# Mutating a nanobody against a Bacteroidota nucleotidyl transferase domain

The starting design is a nanobody that sits against a largely helical patch of its target, a polymerase nucleotidyl transferase domain-containing protein from Bacteroidota. Every structure and binding effect described here comes from computation, and none has been observed in an experiment.

Target sequence: MIDLIKNNTEALASICVEHYVKSLHLFGSAAKGDFNPKKSDLDFVVEFNDAIDPIDYADNFFSLLDALKQLFQKEVDLLSFRALRNQVIISEFNNTKVQLYAA

Starting nanobody: QVQLVESGGGLVQAGGSLRLSCAASGRTSSIVTYAWFRQAPGKEREFVAAVFFQGIEFYADSVKGRFTISRDNAKNTVFLQMNSLKPEDTAVYYCAADGGRRSSGGLGDFLYWGQGTQVTVSS

Co-folded model of the target and the binder:
């Protein structure tokens, strides 16, 4: 999994700039190295910068989701940082996160 | 194939409170965003508040701190709690819903709309 991320660093950064991303983290099995490349989803947490228009949030979120799916050719679960409430997910995120992009 | 029905509108004195409800029925599992809009006589419809499926809330600056949007997914209902109401809040309030994927852009392109409920705030 690390090679897939490493091989796409510039494209990922461009996608993040284009979608007003403040930070993007990978977490879960892919970040831990437990990833099954045939079956596992990529799990991301995104934080958008304050410049994003609140009215356009949903369109921007799903455009980013689609761009990540296309870039990595994998199923992607995308969570907003502002939406983290489930303690199981928060614990996994904090214990496994790998920063892939920061503005 | 989603139907939205607003309720809870009425006449209230300035400084008062009112709670709007929007009941969604049909294929509601595909809805990503619920929103409230309002339209005063002679004005363009304007955004009031939205709630994204992950629970992120958005508010127009004119209502921030006074209005709260919430959703009850078990009942397929979205609410708008309106506190500290002003005469400027007088409008027809519309519930809207959208799937959010590959839309043509902007909040004006919400796929589903209710019929509206009148809110009148007297001074």
């Amino acid at each position: 999994m690390i090679d897939l991320i490493k091989n796409n660093t510039e494209a990922l950064a461009s996608i993040c700039v284009e979608h007003y991303v403040k930070s993007l983290h990978l977490f879960g099995s892919a970040a831990k190295g437990d990833f099954n490349p045939k079956k596992s989803d990529l799990d991301f947490v995104v934080e958008f910068n304050d410049a994003i228009d609140p009215i356009d949030y949903a369109d921007n979120f799903f455009s980013l989701l689609d761009a990540l799916k296309q870039l990595f050719q994998k199923e992607v679960d995308l969570l907003s940082f502002r939406a983290l409430r489930n303690q199981v997910i928060i614990s996994e995120f904090n214990n496994t996160k790998v920063q892939l992009y920061a503005a | 194939q989603v139907q939205l029905v607003e309720s809870g509108g009425g006449l209230v004195q300035a400084g008062g409170s009112l709670r709007l409800s929007c009941a969604a029925s049909g294929r509601t599992s595909s809805i990503v965003t619920y929103a409230w809009f309002r339209q005063a006589p002679g004005k363009e419809r304007e955004f009031v508040a939205a709630v994204f499926f992950q629970g992120i809330e958005f508010y127009a600056d004119s209502v921030k701190g006074r209005f709260t949007i919430s959703r009850d997914n078990a009942k397929n209902t979205v609410f708008l709690q309106m506190n500290s109401l002003k005469p400027e809040d007088t409008a027809v309030y519309y519930c809207a819903a959208d799937g959010g994927r590959r839309s043509s852009g902007g909040l004006g392109d919400f796929l589903y709309w209710g019929q509206g409920t009148q809110v009148t705030v007297s001074s």

Residues are numbered sequentially along each chain, without an antibody numbering scheme.

In CDR2, the binder's F52 lies against the target's Y57, A58, F61 and F62. The binder's Q54 rests on target F61 and hydrogen bonds to the backbone of L78 and S80, in a neighbouring strand. Binder I56 meets target Y57, S80, R82 and A83, while binder F58 covers target P54 and Y57.

The target's F62 is also contacted by the binder's V32 in CDR1, F53 in CDR2 and R101 in CDR3, the last of which forms a salt bridge with target D66. The binder's framework residue F47 and CDR3 residue L107 both lean on target I55.

Each mutant is built on the running best and compared with it. All mutations are in the binder.

## G100→W

G100→W, in CDR3, is predicted to be deleterious. The original glycine only grazes the target's A58, D59 and F62, and with tryptophan there the complex has no reliable pose. Glycine fits tight spaces and allows backbone angles that other residues resist, so the large indole may crowd the target or distort the loop. The starting design remains the running best.

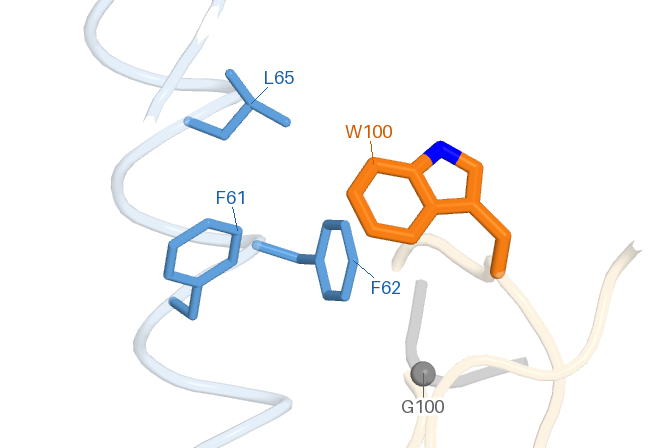
G100→W overlaid on the earlier pose near target F61, F62 and L65, with the old residue in gray, the new one in orange and the target's residues in blue. Only one of the repeated predictions is pictured each time, with dashes for its possible hydrogen bonds; the description keeps to bonds found in a majority of the models.

## F53→G

With F53→G in CDR2, predicted affinity falls. The binder's phenylalanine lies against target F62, and the glycine mutant cannot be placed with confidence. Removing the ring probably costs hydrophobic contact, and glycine may also loosen the loop. The mutation is dropped.

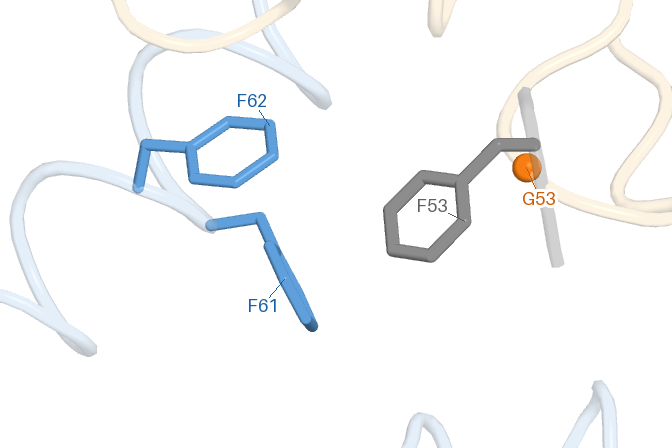
F53→G overlaid on the earlier pose, with target F61 and F62.

## F52→Y

F52→Y is predicted to destabilize the complex. This CDR2 phenylalanine nestles among the target's Y57, A58, F61 and F62, and tyrosine leaves the binding pose uncertain. The only addition is a hydroxyl group, which needs both room and a hydrogen-bond partner once buried. This greasy site plausibly lacks one or both. F52 stays.

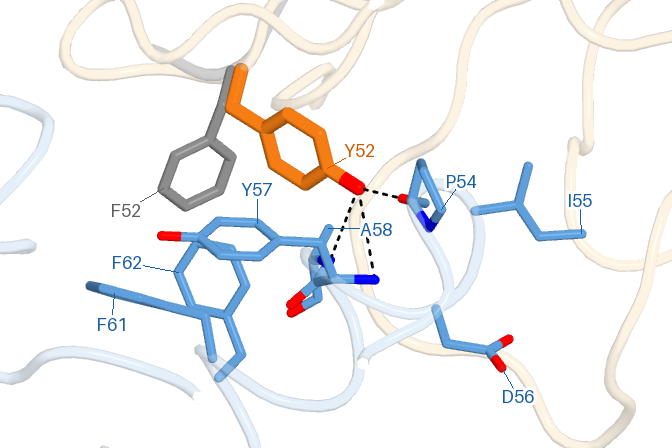
F52→Y with target P54, I55, D56, Y57, A58, F61 and F62.

## F58→L/G99→D/L107→I

The triple mutation F58→L/G99→D/L107→I lowers predicted affinity. Beforehand, the binder's F58 covers target P54 and Y57, its L107 touches target I55, and its G99 has no consistent contact. No dependable pose emerges for the mutant. Losing an aromatic ring in CDR2, or adding charge and altering side-chain branching in CDR3, could each matter, but their effects cannot be separated. None is kept.

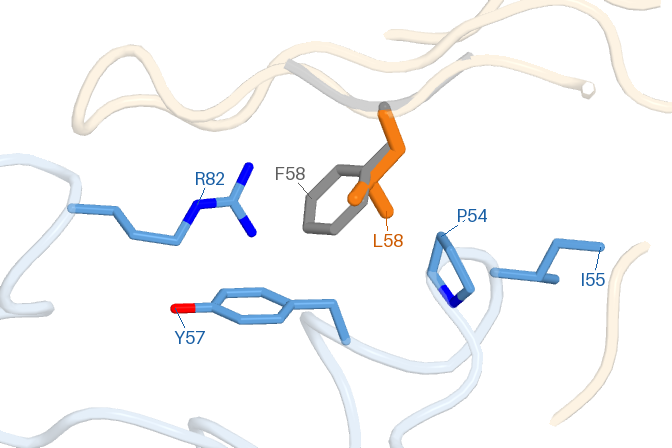
F58→L from the triple mutant, overlaid on the earlier pose with target P54, I55, Y57 and R82.

## L107→V

L107→V, in CDR3, is predicted to be beneficial. Leucine touches the target's I55, whereas the shorter valine has no lasting contact with the target. The gains appear elsewhere: the binder's framework F37 now meets I55, and binder G100 makes a backbone-to-backbone hydrogen bond with target D59. The binder's D98 also comes close to D59, a pairing of like charges that would normally be unfavorable.

One reading is that the smaller side chain lets CDR3 settle differently against the target. This mutant becomes the running best.

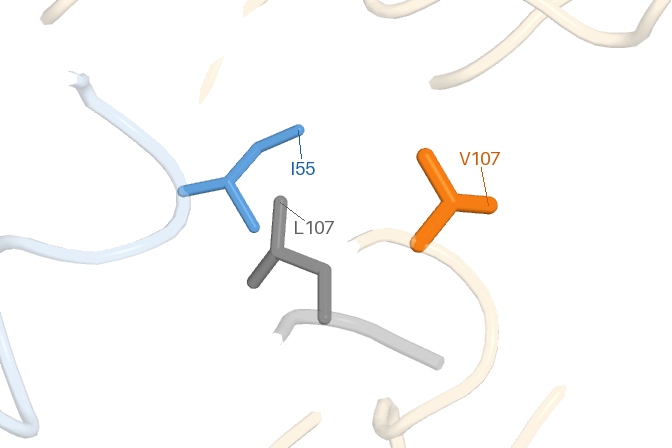
L107→V with target I55.

## T33→M

T33→M, in CDR1, is predicted to be neutral. Threonine just brushes the target's A58, while the longer, nonpolar methionine reaches target P54. The binder's A50 also meets P54, and the backbones of its V107 and G108 hydrogen bond to target D59.

In exchange, binder F37 and F47 lose target I55, and binder Q54 loses a contact with target A83. The gains and losses seem to cancel, and the running best is unchanged.

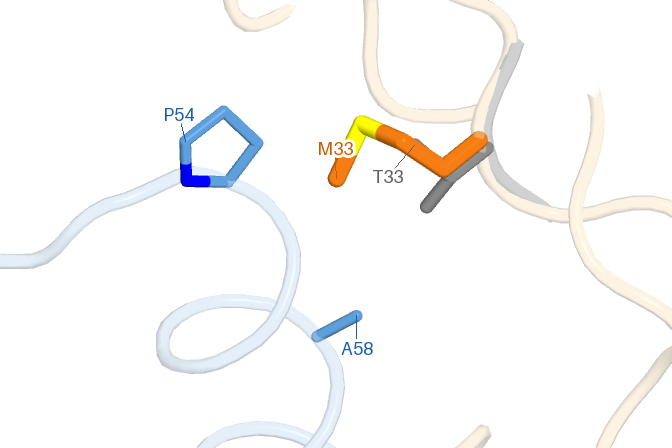
T33→M with target P54 and A58.

## T33→M/F58→W/D109→G

Predicted affinity rises with T33→M/F58→W/D109→G. The binder's M33 and A50 again meet target P54. In CDR2, W58 covers target P54 and Y57 as phenylalanine did, but with a broader ring. In CDR3, D109 had no regular contact, and its replacement glycine lightly touches target I55. Binder D98 now rests on I55 too, while F37 and F47 lose it and binder Q54 loses target A83.

Since T33→M alone is predicted to be neutral, the gain probably needs at least one of the other mutations. Tryptophan offers more surface for stacking, and removing an aspartate may ease repulsion from the target's acidic D59, but neither is tested alone. All three are carried into the running best.

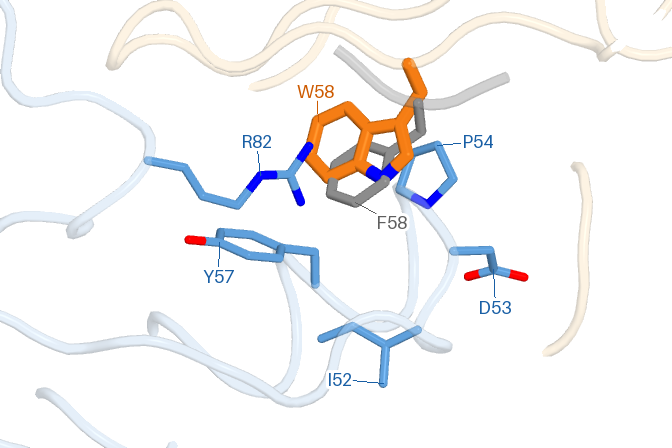
F58→W from the triple mutant, with target I52, D53, P54, Y57 and R82.

## V107→K

V107→K leaves predicted affinity about where it was. Neither valine nor lysine holds a contact with the target from this CDR3 position. The side chain presumably points toward solvent in this design, where a charge is easy to accommodate. The running best keeps valine.

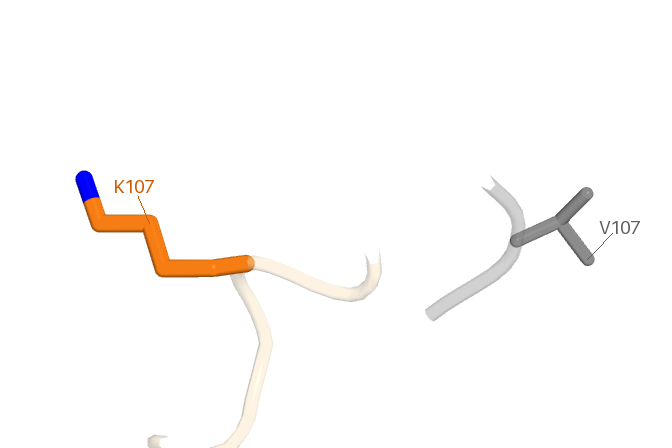
V107→K with the old binder overlaid on the new pose and no target residue near enough to draw.

## I56→Y

I56→Y, in CDR2, is predicted to be deleterious. Isoleucine contacts the target's Y57, R82 and A83. Tyrosine retains Y57 and R82 and adds a hydrogen bond to R82, but loses A83. The ring may be too bulky for this spot, and a hydrogen bond to an exposed arginine often earns little because water competes for it. The mutation is not retained.

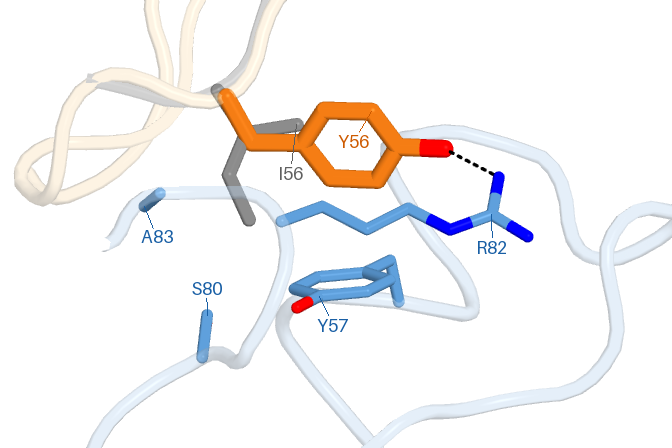
I56→Y with target Y57, S80, R82 and A83.

## F52→N

Predicted affinity falls sharply with F52→N. A small polar amide replaces the ring that lies among the target's Y57, A58, F61 and F62, and no trustworthy pose results. Asparagine would probably leave this hydrophobic site underfilled and put polar atoms where they have few partners. The running best keeps F52.

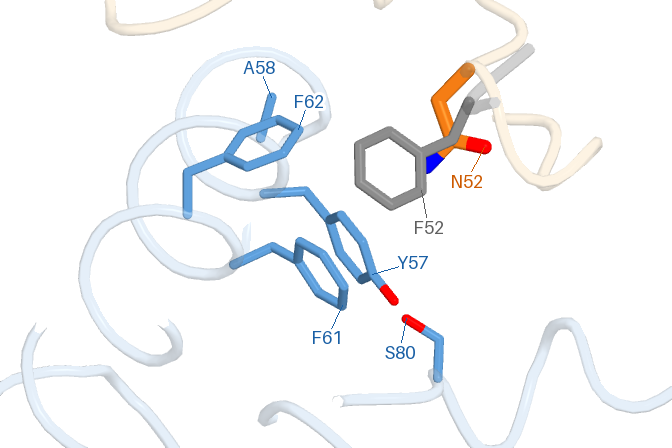
F52→N with target Y57, A58, F61, F62 and S80.

## I56→V

I56→V is predicted to stabilize the complex. Valine, one carbon shorter than isoleucine, keeps the target's Y57 and R82 and gives up A83. Tyrosine also lost A83, with the opposite outcome, so that contact explains neither result. A compact side chain may simply let CDR2 sit more comfortably, though the contacts do not show this directly. V56 joins the running best.

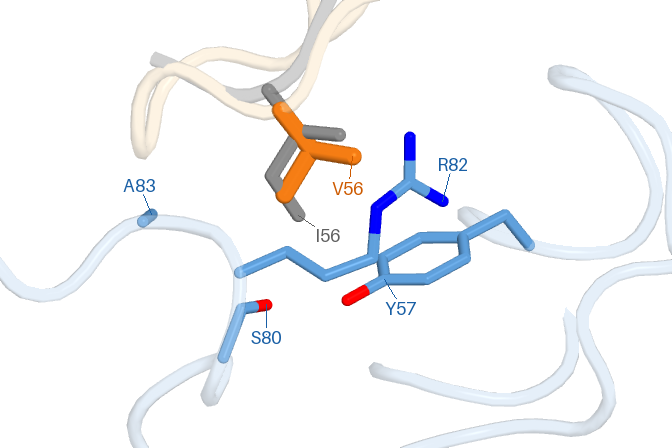
I56→V with target Y57, S80, R82 and A83.

## G108→S

For G108→S, in CDR3, the prediction is essentially no change. Glycine and serine both only skim the target's I55. There appears to be room for a small side chain here, with little for it to do. The running best stays as it is.

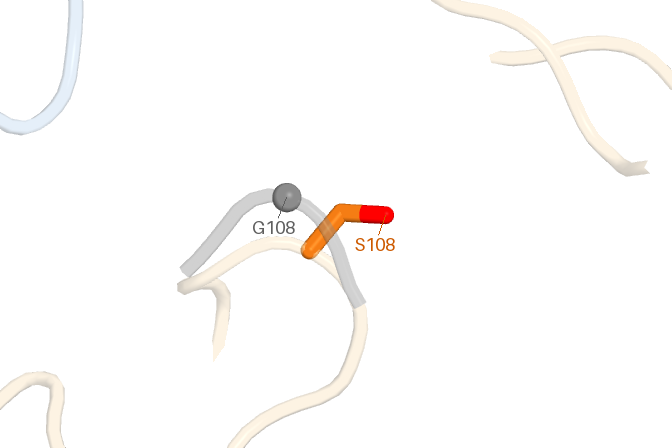
G108→S, with no target residue close enough to be shown.

## Q54→M/V56→P/F110→L

Q54→M/V56→P/F110→L is predicted to be strongly deleterious. The binder's Q54 had rested on target F61 and L79, hydrogen bonding to the backbone of L78 and S80 and to the S80 side chain. Methionine loses all of this and merely grazes target A83. Binder P56 contacts target Y57, R82 and A83, and in CDR3, L110 touches target I55 as phenylalanine did.

Elsewhere, binder E57 gains a salt bridge with target R85, and binder V107 meets target A58 and hydrogen bonds through its backbone to D59. Binder D98 loses I55.

Losing the glutamine's hydrogen bonds is a likely cause, since methionine has no amide to pair with the strand. Proline could also strain CDR2, however, and leucine offers less surface than phenylalanine, so the blame cannot be assigned. All three are discarded.

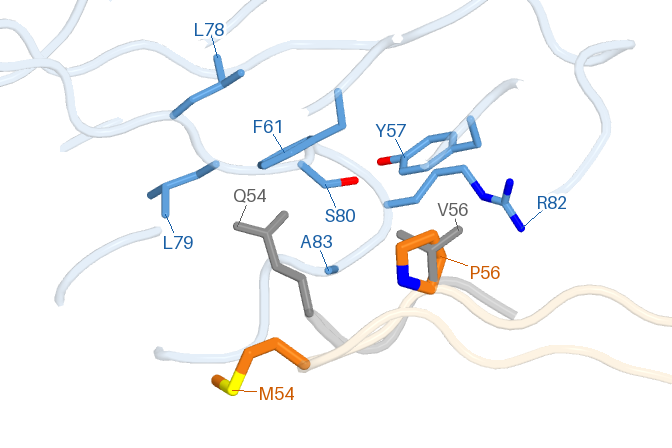
Q54→M and V56→P with target Y57, F61, L78, L79, S80, R82 and A83.

## D98→E/G108→Y/G109→R

Together, the CDR3 mutations D98→E/G108→Y/G109→R are predicted to destabilize the complex. The binder's R109 does much more than the glycine it replaces: it lies against target I55, hydrogen bonds to that residue's backbone and forms a salt bridge with target D59. Meanwhile E98 loses the aspartate's contact with I55, and Y108 loses the glycine's faint one.

Replacing two glycines with large residues may restrict the loop enough to outweigh the new bonds, though no single mutation is isolated. The running best is unchanged.

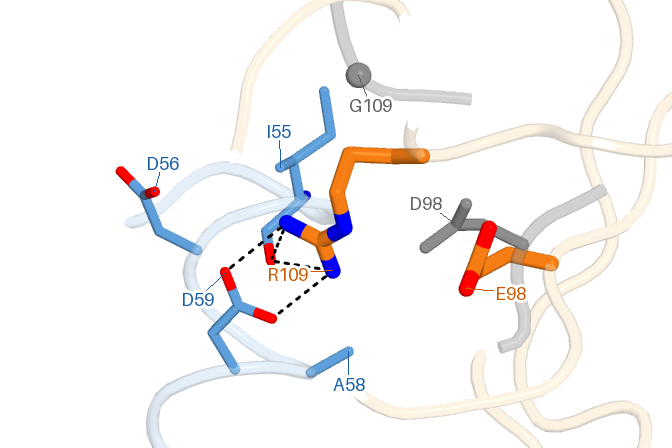
G109→R and D98→E with target I55, D56, A58 and D59.

## F52→M

F52→M brings a large drop in predicted affinity. Methionine still reaches the target's Y57, A58 and F61 but loses F62. Being hydrophobic is apparently not enough. Taken with tyrosine and asparagine, this suggests that the site prefers a flat, wholly nonpolar ring of phenylalanine's size. F52 is retained.

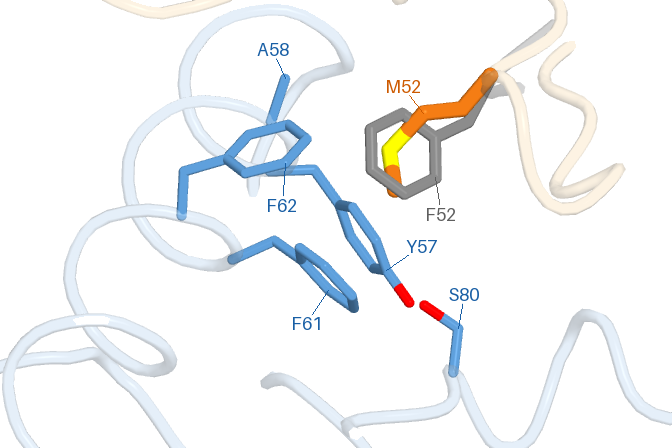
F52→M with target Y57, A58, F61, F62 and S80.

## F110→V

F110→V, in CDR3, is predicted to be deleterious. Phenylalanine rests on the target's I55, valine makes no sustained contact, and the binder's D98 loses I55 as well. Valine is probably too short to cover this hydrophobic residue. The mutation is dropped.

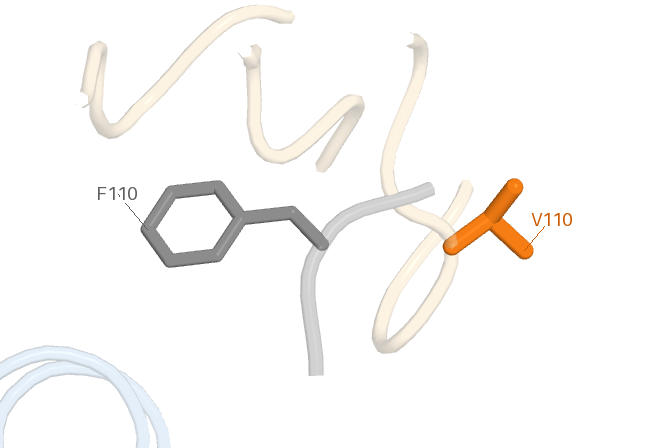
F110→V with the old binder overlaid on the new pose and no target residue within drawing range.

## The final design

The best design overall carries T33→M/I56→V/F58→W/L107→V/D109→G. It is predicted to bind far better than the starting nanobody, and its interface is modelled with confidence.

Final nanobody: QVQLVESGGGLVQAGGSLRLSCAASGRTSSIVMYAWFRQAPGKEREFVAAVFFQGVEWYADSVKGRFTISRDNAKNTVFLQMNSLKPEDTAVYYCAADGGRRSSGGVGGFLYWGQGTQVTVSS

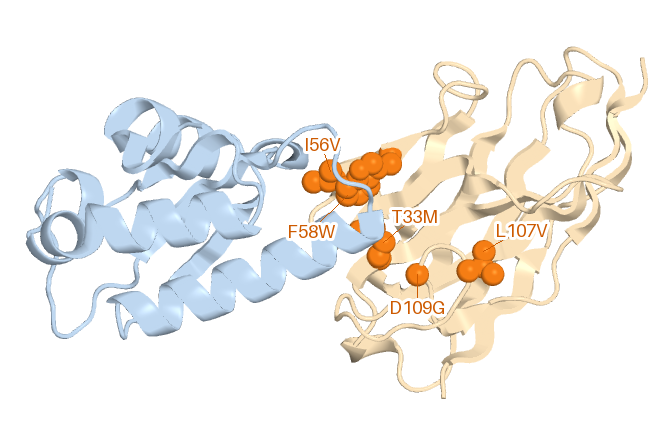
The whole final complex, with the target in pale blue, the binder in pale orange and side chains that differ from the start as orange spheres.

## What this target wants from a binder

The predictions favor aromatic packing from CDR2 onto the target's Y57, A58, F61 and F62. Phenylalanine at binder position 52 is the clearest preference, with F53 and V32 alongside it on target F62.

At the target's strand, they favor keeping binder Q54, whose amide can hydrogen bond to L78 and S80, although it was only changed in combination. Position 56 does best with a compact valine against target Y57 and R82. On either side of it, the binder's G55 and E57 use their backbones to hydrogen bond to target R85 and R82, respectively.

Target P54 is covered by the binder's M33, F47, A50 and W58. The tryptophan also meets target D53 and Y57 and hydrogen bonds to the backbone of I52, though its individual contribution is unknown. Target I55 appears to want a large hydrophobic partner such as binder F110, with D98 beside it. Binder position 107 does better with valine than leucine and tolerates lysine, while 108 accepts serine.

The predictions argue against tyrosine, asparagine or methionine at binder position 52, shrinking F53 or F110 drastically, and adding bulky rings at 56 or 100. They also caution against trading fit for polar contacts, since mutants that gain a hydrogen bond or salt bridge can still lose predicted affinity.